# Mutating a nanobody against a Dyadobacter META domain-containing protein

Target, a META domain-containing protein from Dyadobacter: MLTLALANLSCRQEASLQRDLELTGSWKLESIVEDNVQMPATNNQLVTSMVFKDKGELEARTASNFISGYYETGQQNTMQIAGGGTQRTETAWGERFINALPAIDHYELKPDRLILYYQNTNQLIFSRMIQ

Starting nanobody, numbered sequentially along the chain: QVQLQESGGGLVQAGGSLRLSCAASGSISSSAFITWYRQAPGKQREWVATMLPGGILQYASSVEGRFTLSRDNAKNTVYLQMNSLKPEDTAVYYCNLAKESKFYWGQGTQVTVSS

The predicted pose of the binder on its target:
């Protein structure tokens, strides 16, 4: 019963770990989903980005501010972020992004797409940056 | 292992002030991030303020100008001075310490602001 399921889950867990190793790198924020309303980035907002580093450090940027901090991932794609940065005035978009970061609790990772979930079903949706 | 304990919450009328304390069981590294969050019933956890490495202070726009972070290294304690309190500031306030990619949470202290 569970022996066959554990064998299949072990193979899927190894593939998931390979995808989790792809979390590191640079990601551009493409849209925010809050209360089931999707808000895609406009041209000025496309500079909003995150960099996940190998040893649990992160950096993030809005058009106005730079953020640095730490992240931790765990089983079942859980995630936690602590960070802060410069205090220049934010747009509503930048404010939503910055305020979402401490509330992130899990993620979904695909080869060219990262989704960070916060406060149940709200989402930050990213694409991988080429640089 | 770091233990965090919040205190100083209570009931206050709108326009009043409270000072929250976050006491750590050991010294707080200069490279640590110390963050206050709050969560009201039925609402999302909200970032309030962060003390970054180097003593840089950052505040959410909803509290900027009214709340002030400070620390006392001799007491291993971080403070959140909350002035000009509003009913929407009502929440359980949590202290978080993040260092070397590890996160430590307190159990929270209740702040209630009556109109």
């Amino acid at each position: 019963m569970l022996t066959l399921a554990l064998a299949n889950l072990s193979c899927r867990q190894e593939a998931s770990l390979q995808r989790d190793l792809e979390l590191t790198g640079s990601w551009k924020l493409e849209s925010i989903v809050e209360d089931n309303v999707q808000m895609p980035a406009t041209n000025n907002q496309l500079v909003t980005s995150m960099v996940f580093k190998d040893k649990g450090e992160l950096e993030a940027r809005t058009a106005s501010n730079f953020i640095s901090g730490y992240y931790e991932t765990g089983q079942q794609n859980t995630m936690q972020i602590a960070g802060g940065g410069t205090q220049r005035t934010e747009t509503a978009w930048g404010e939503r992004f910055i305020n979402a970061l401490p509330a992130i609790d899990h993620y979904e990772l695909k080869p060219d797409r990262l989704i960070l979930y916060y406060q149940n079903t709200n989402q930050l949706i990213f694409s991988r940056m080429i640089q | 292992q770091v233990q965090l304990q919040e205190s100083g919450g209570g009931l206050v009328q709108a326009g009043g002030s409270l000072r929250l304390s976050c006491a750590a069981s050991g010294s707080i590294s200069s490279s640590a991030f110390i963050t206050w969050y709050r969560q009201a019933p039925g609402k999302q956890r909200e970032w309030v303020a962060t003390m970054l490495p180097g003593g840089i202070l950052q505040y959410a726009s909803s509290v900027e100008g009214r709340f002030t972070l400070s620390r006392d290294n001799a007491k291993n304690t971080v403070y959140l001075q909350m002035n000009s309190l509003k009913p929407e500031d009502t929440a359980v306030y949590y202290c978080n310490l993040a260092k070397e990619s590890k996160f430590y949470w307190g159990q929270g202290t209740q702040v209630t602001v009556s109109s």

All structures here are computed, so every effect on binding is a prediction, not a measurement.

## Trial 1: F33Y, N96D, F103L

This variant's predicted affinity decreases, and the starting design remains the baseline. The binder's Phe33, in CDR1, lies against the target's Ser68, Gly69, Tyr70 and Gly83. In CDR3, Asn96 grazes the target's Gln80, while Phe103 covers its Tyr70 to Glu72 and Gln80 to Ala82. Leucine may cover that patch less well, but the variant has no reliable pose to show which mutation matters.

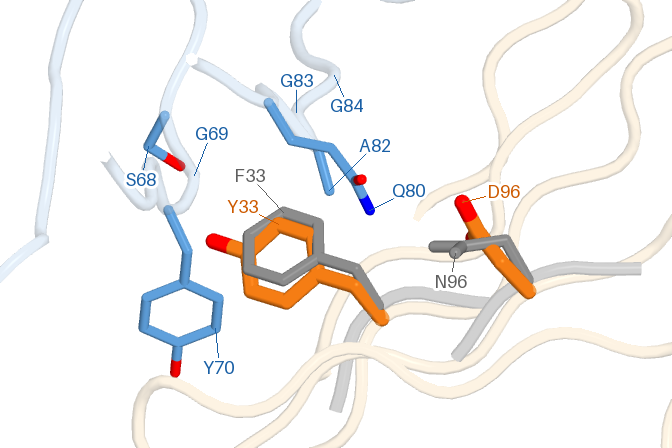
F33Y and N96D laid onto the baseline pose near Tyr70, Gln80 and Gly83, with old side chains gray, new ones orange and target residues blue. Each close-up shows one of several predicted models, with close polar atoms joined by dashes; the text follows the consensus of the predictions, so the two can differ.

## Trial 2: F33N, L52I, A98M

These mutations leave the nanobody a weaker predicted binder, and the baseline stands. Its Leu52, in CDR2, rests on the target's Gly84 and Gly85, and its Ala98, in CDR3, just reaches the target's Tyr70 and Ala82. The new contacts are uncertain, though the small, polar Asn33 plausibly gives up the nonpolar packing of phenylalanine.

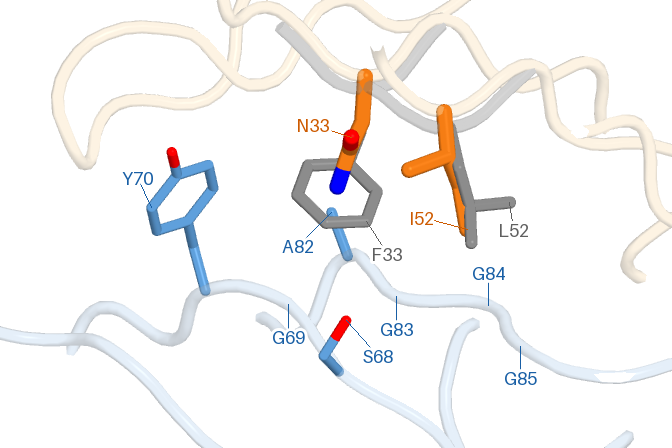
F33N and L52I laid onto the baseline pose near the target's Tyr70 and Gly83 to Gly85.

## Trial 3: F33M, A98F, S101R

For this set, the model expects binding to rise sharply, and it becomes the baseline. The binder's Met33 lies against the target's Tyr70, Ala82 and Gly83, and Phe98 presses on Tyr70, which alanine only brushed. In CDR3, Arg101 leans on the target's Lys55, replacing serine's hydrogen bonds to the Lys55 and Gly56 backbone.

The pose also shifts. In the binder's framework, Tyr37 meets the target's Ala82, Gln44 hydrogen-bonds to the Asn99 backbone, and Trp47 leaves Pro102 to bond with the Gly83 backbone. The binder's Leu52 loses Gly84. The gain may come from this reseating as a whole, and no single mutation can be credited.

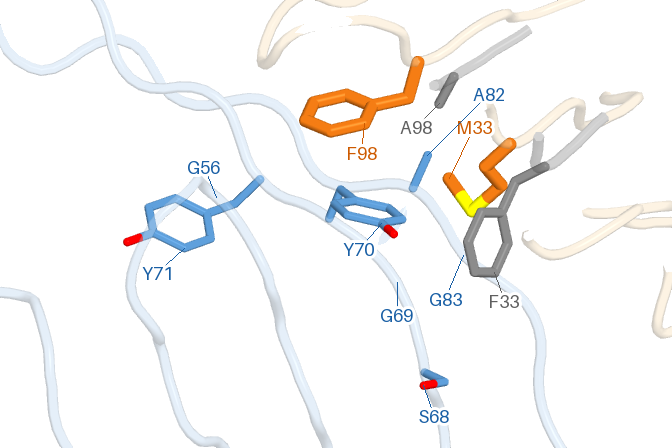
F33M and A98F beside the target's Tyr70, Ala82 and Gly83.

## Trial 4: Y59L, F98S, R101Y

The variant's predicted affinity falls steeply, so the baseline is kept. The binder's Tyr59, in CDR2, has only a glancing contact with the target's Gln87. Serine at 98 probably offers the target's Tyr70 too little nonpolar surface, and tyrosine at 101 replaces the flexible chain beside its Lys55. Without a dependable pose, these effects cannot be separated.

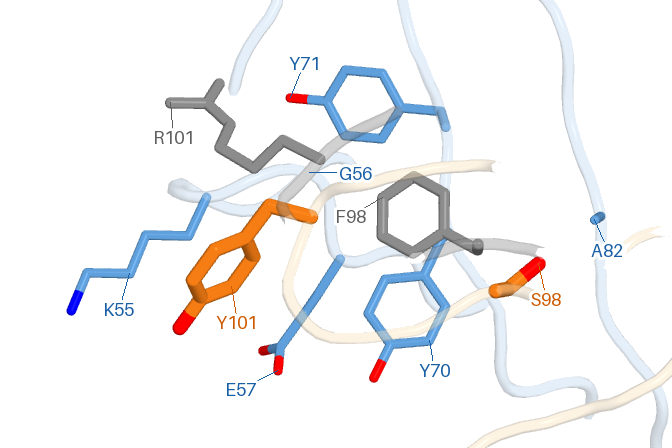
R101Y and F98S near the target's Lys55, Gly56 and Tyr70.

## Trial 5: Y59L, N96Q, R101W

These changes make a much weaker binder in the model and are dropped. Gln96 lengthens a binder side chain that skims the target's Ala82, and Trp101 brings a rigid ring system to the site beside its Lys55. No convincing complex emerges. Trial 4 also pairs Y59L with an aromatic at 101, so either could be responsible.

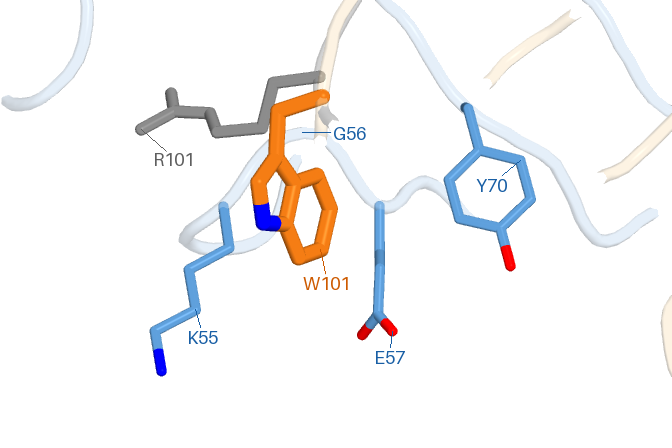
R101W near the target's Lys55, Gly56 and Glu57.

## Trial 6: P53A, Y59I, F103K

The model expects binding to fall a long way, leaving the baseline unchanged. The binder's Pro53, in CDR2, rests on the target's Tyr70, and Ile59 shrinks the side chain near its Gln87. Lys103 puts a charged chain where the binder's phenylalanine spans two target strands. Losing that ring could be costly even with the target's acidic Glu72 nearby, but the pose is too uncertain to tell.

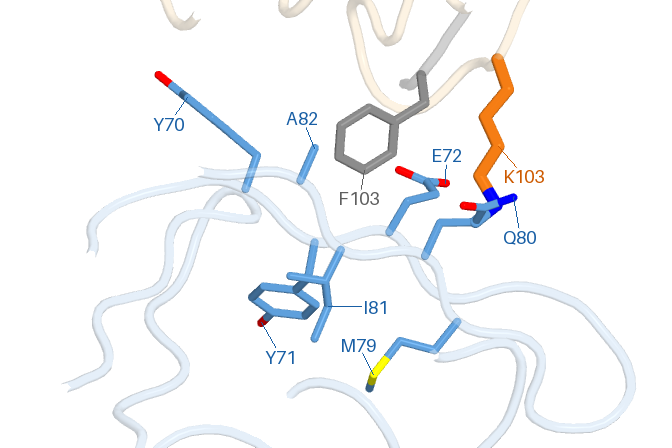
F103K near the target's Tyr70, Glu72 and Gln80.

## Trial 7: S31I, M33L, F98L

Predicted affinity decreases greatly, and the baseline stays. The binder's Ser31, in CDR1, has no consistent target contact, whereas its Met33 and Phe98 both touch the target's Tyr70. The leucines keep both sites nonpolar, yet the model cannot place the variant reliably. Shape may matter as well as hydrophobicity, although Ile31 could also contribute.

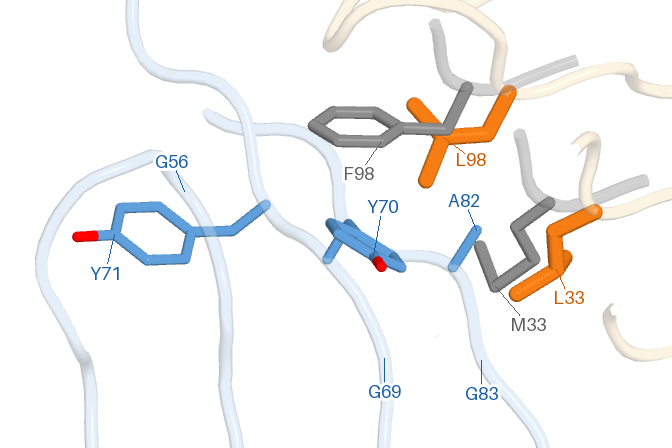
M33L and F98L beside the target's Tyr70, Ala82 and Gly83.

## Trial 8: P53L, R101D, F103R

This combination leaves a far weaker predicted binder and is set aside. It replaces the binder's proline against the target's Tyr70, reverses the charge beside its Lys55, and exchanges the Phe103 ring for a cation. Complementary charges near the target's Lys55 and Glu72 look attractive on paper, but no trustworthy pose forms. Lost packing may outweigh any attraction.

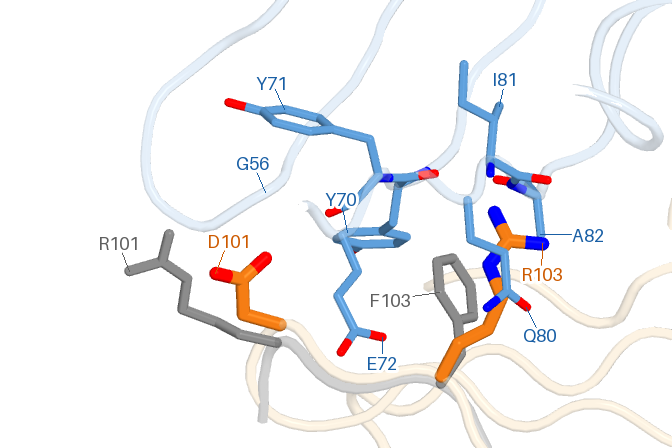
F103R and R101D laid onto the baseline pose near the target's Gly56, Tyr70 and Glu72.

## Trial 9: S31R, M33F, P53I

Here the model expects binding to drop markedly, so the baseline holds. The binder gains a charge at the otherwise idle position 31, while Met33 and Pro53, both against the target's Tyr70, become bulkier. Crowding is possible, but the new contacts are unresolved. Phenylalanine fits at 33 in the starting pose, so any penalty from it would depend on context.

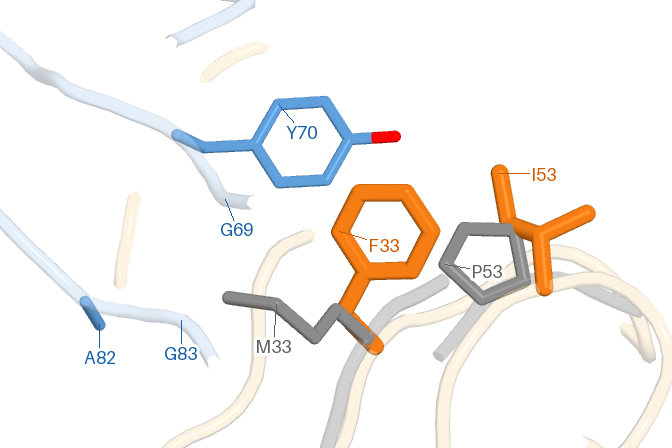
M33F and P53I laid onto the baseline pose near the target's Gly69, Tyr70 and Gly83.

## Trial 10: T35N, L52Y, F98Y

The variant's predicted affinity increases greatly, making it the new baseline. The binder's Leu52 only skimmed the target's Ser68, whereas Tyr52 lies against Ser68 and Gly84 and hydrogen-bonds to the backbone of both. Tyr98 keeps the contact with the target's Tyr70. Asn35, in CDR1, stays marginal, brushing the target's Ala82 as well as the Gly83 that threonine grazed.

Elsewhere in the binder, Tyr37 gains a hydrogen bond to the target's Gly83 backbone, Thr50 moves its bond from Gly83 to Gly84, Ser61 meets Gln87, and Gln58 leaves Gly84. Glycines leave their backbone accessible, which may explain why polar partners suit this stretch, though no mutation is tested alone.

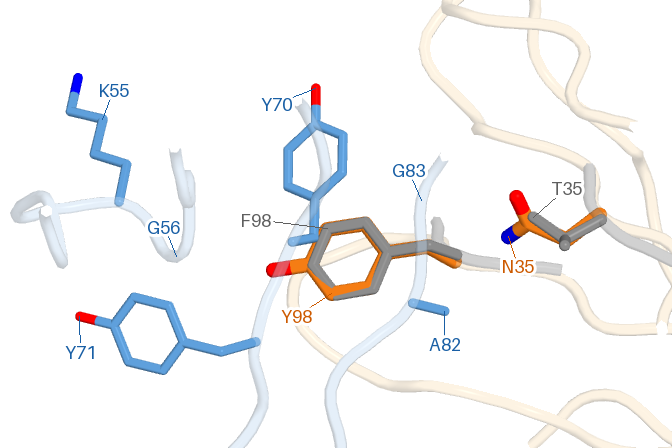
F98Y and T35N near the target's Tyr70, Ala82 and Gly83.

## Trial 11: Y52H, Y98V

The pair makes the nanobody a stronger predicted binder and is carried into the baseline. Its His52 keeps the packing against the target's Gly84 but loses Ser68 and tyrosine's hydrogen bonds. Val98 still touches the target's Tyr70, so that contact needs no ring.

The binder's Met33 now reaches the target's Gly69, Gln44 meets Ala103, and Thr50 regains its bond to the Gly83 backbone. Meanwhile, the binder's Ser61 stops resting on Gln87, and Glu72 loses both the binder's Lys102 and its bond to the Phe103 backbone. Smaller side chains may let the surfaces settle together, but this mixed exchange does not clearly explain the gain.

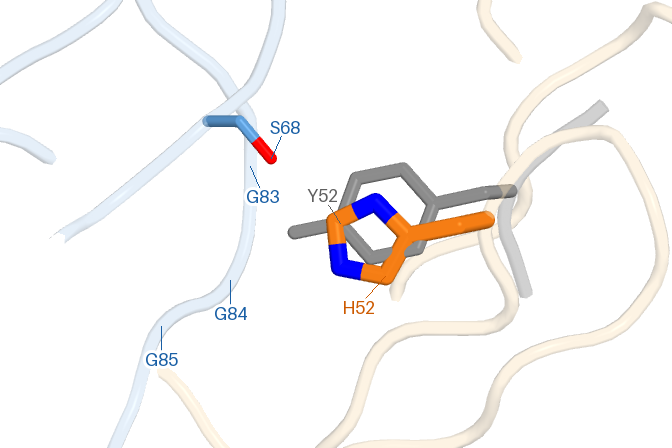
Y52H beside the target's Ser68 and Gly83 to Gly85.

## Trial 12: M33Q, H52Y, F103H

The model expects binding to fall heavily, and the baseline is retained. The binder's Met33 and Phe103, both against the target's Tyr70 and Ala82, become more polar, and the model finds no settled pose. Since Tyr52 is accommodated in trial 10, those two changes are the likelier causes.

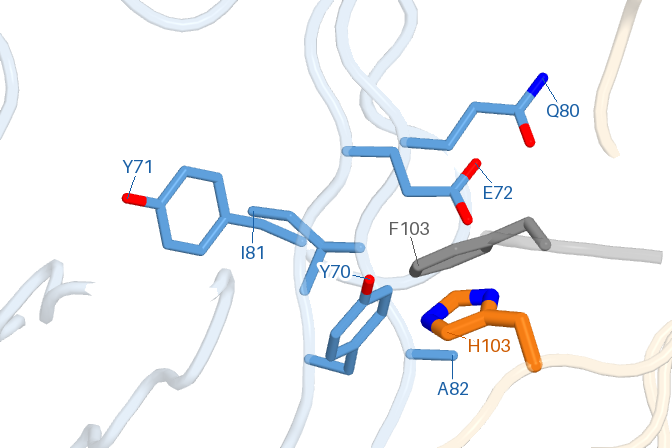
F103H near the target's Tyr70, Gln80 and Ala82.

## Trial 13: N96Q, R101D

Predicted affinity decreases sharply, and neither mutation is kept. The binder's Asn96 lightly touches the target's Ala82, and its Arg101 lies along Lys55. Aspartate offers an opposite charge but little chain to pack with, and may be repelled by the target's Asp54. The pose is unreliable, and Gln96 could equally be at fault.

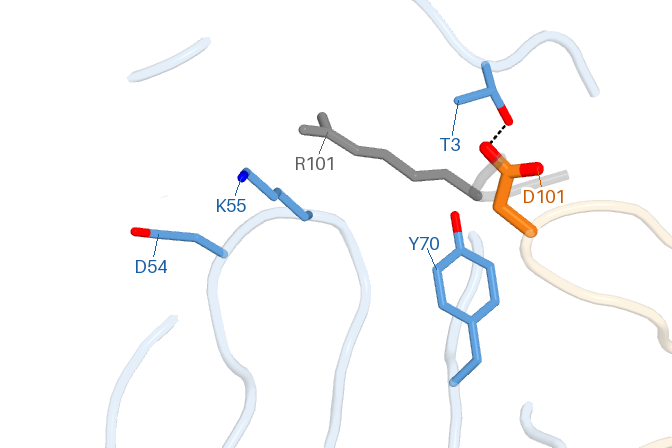
R101D near the target's Asp54, Lys55 and Tyr70.

## Trial 14: S31P, V98I, F103Y

These mutations leave a much weaker predicted binder, and the baseline remains. Ile98 and Tyr103 each add only a small group to a binder side chain against the target's Tyr70, while Pro31 constrains CDR1 at a position without steady contact. A tight fit or an altered loop could be responsible, but with no credible pose the loss is unexplained.

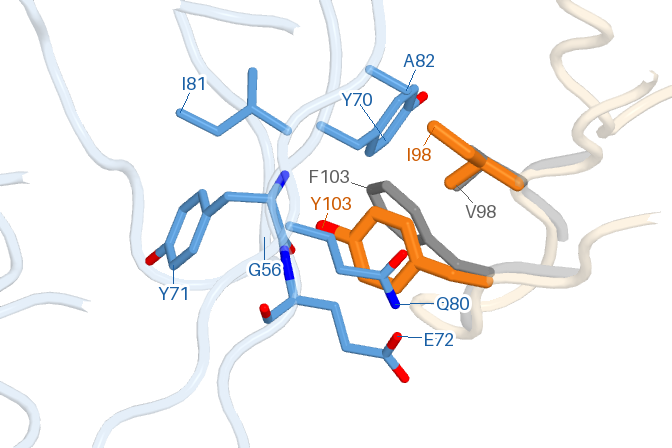
F103Y and V98I laid onto the baseline pose near the target's Tyr70, Glu72 and Gln80.

## Trial 15: N35I, H52Q, Y59W

For these changes, the model expects a large fall in binding, so the baseline is unchanged. The binder's Gln52 trades packing on the target's Gly84 for hydrogen bonds to the Ser68 backbone and side chain. Ile35 still only grazes the target's Ala82 and Gly83, as Trp59 does Gln87.

The binder's Gln58 gains Gly84, but its Tyr37 loses Ala82 and the bond to Gly83, and its Thr50 loses the bond to Gly84. The new hydrogen bonds apparently do not make up for this looser hold on the glycine stretch.

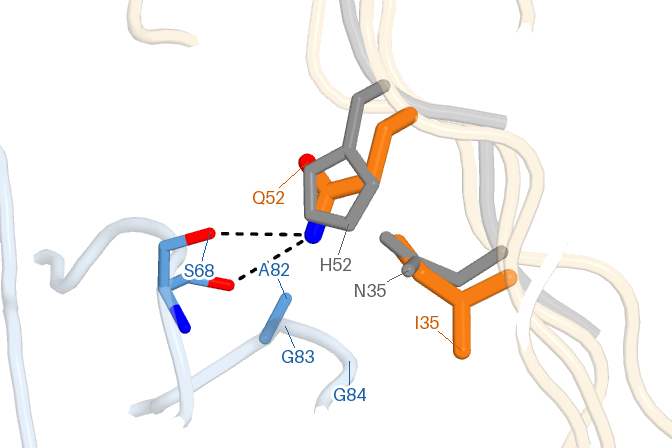
H52Q and N35I near the target's Ser68, Ala82, Gly83 and Gly84.

## What the predictions favor against this target

The best design comes from trial 11 and carries F33M, T35N, L52H, A98V and S101R. It is predicted to bind far better than the start, with a confidently modeled interface.

Final sequence: QVQLQESGGGLVQAGGSLRLSCAASGSISSSAMINWYRQAPGKQREWVATMHPGGILQYASSVEGRFTLSRDNAKNTVYLQMNSLKPEDTAVYYCNLVKERKFYWGQGTQVTVSS

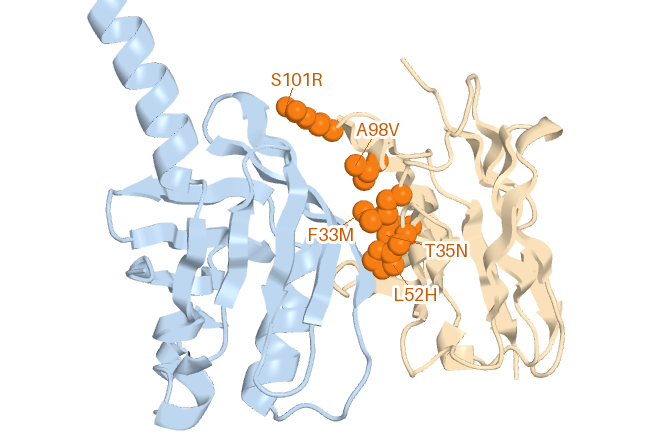
The whole final complex, with the target pale blue, the binder pale orange and the side chains that differ from the start as orange spheres.

The predictions favor nonpolar cover for the target's strands around Tyr70 and Ala82. The binder supplies it with a flexible Met33, a compact Val98 and the broad ring of Phe103, while Trp105 hydrogen-bonds to the target's Gln80. At 98, phenylalanine and tyrosine also appear in improved designs.

The target's Gly83 to Gly85 appear to want hydrogen bonds to their backbone, provided by the binder's Tyr37, Trp47, Thr50 and Gln58. A polar ring at binder position 52 suits Gly84, with Asn35 at the edge of this patch. Further out, the binder's long Arg101 lies along the target's Lys55, and its Gln44 and Arg45 meet the helix from Asn99 to Ala103.

The predictions argue against replacing the binder's Phe103, making position 33 polar, placing an acid or aromatic at 101, or trading the glycine backbone bonds for bonds to Ser68. Every variant altering the binder's Ser31, Pro53, Tyr59 or Asn96 also fares worse. All these mutations come in groups, so each caution applies most firmly to the combinations tried.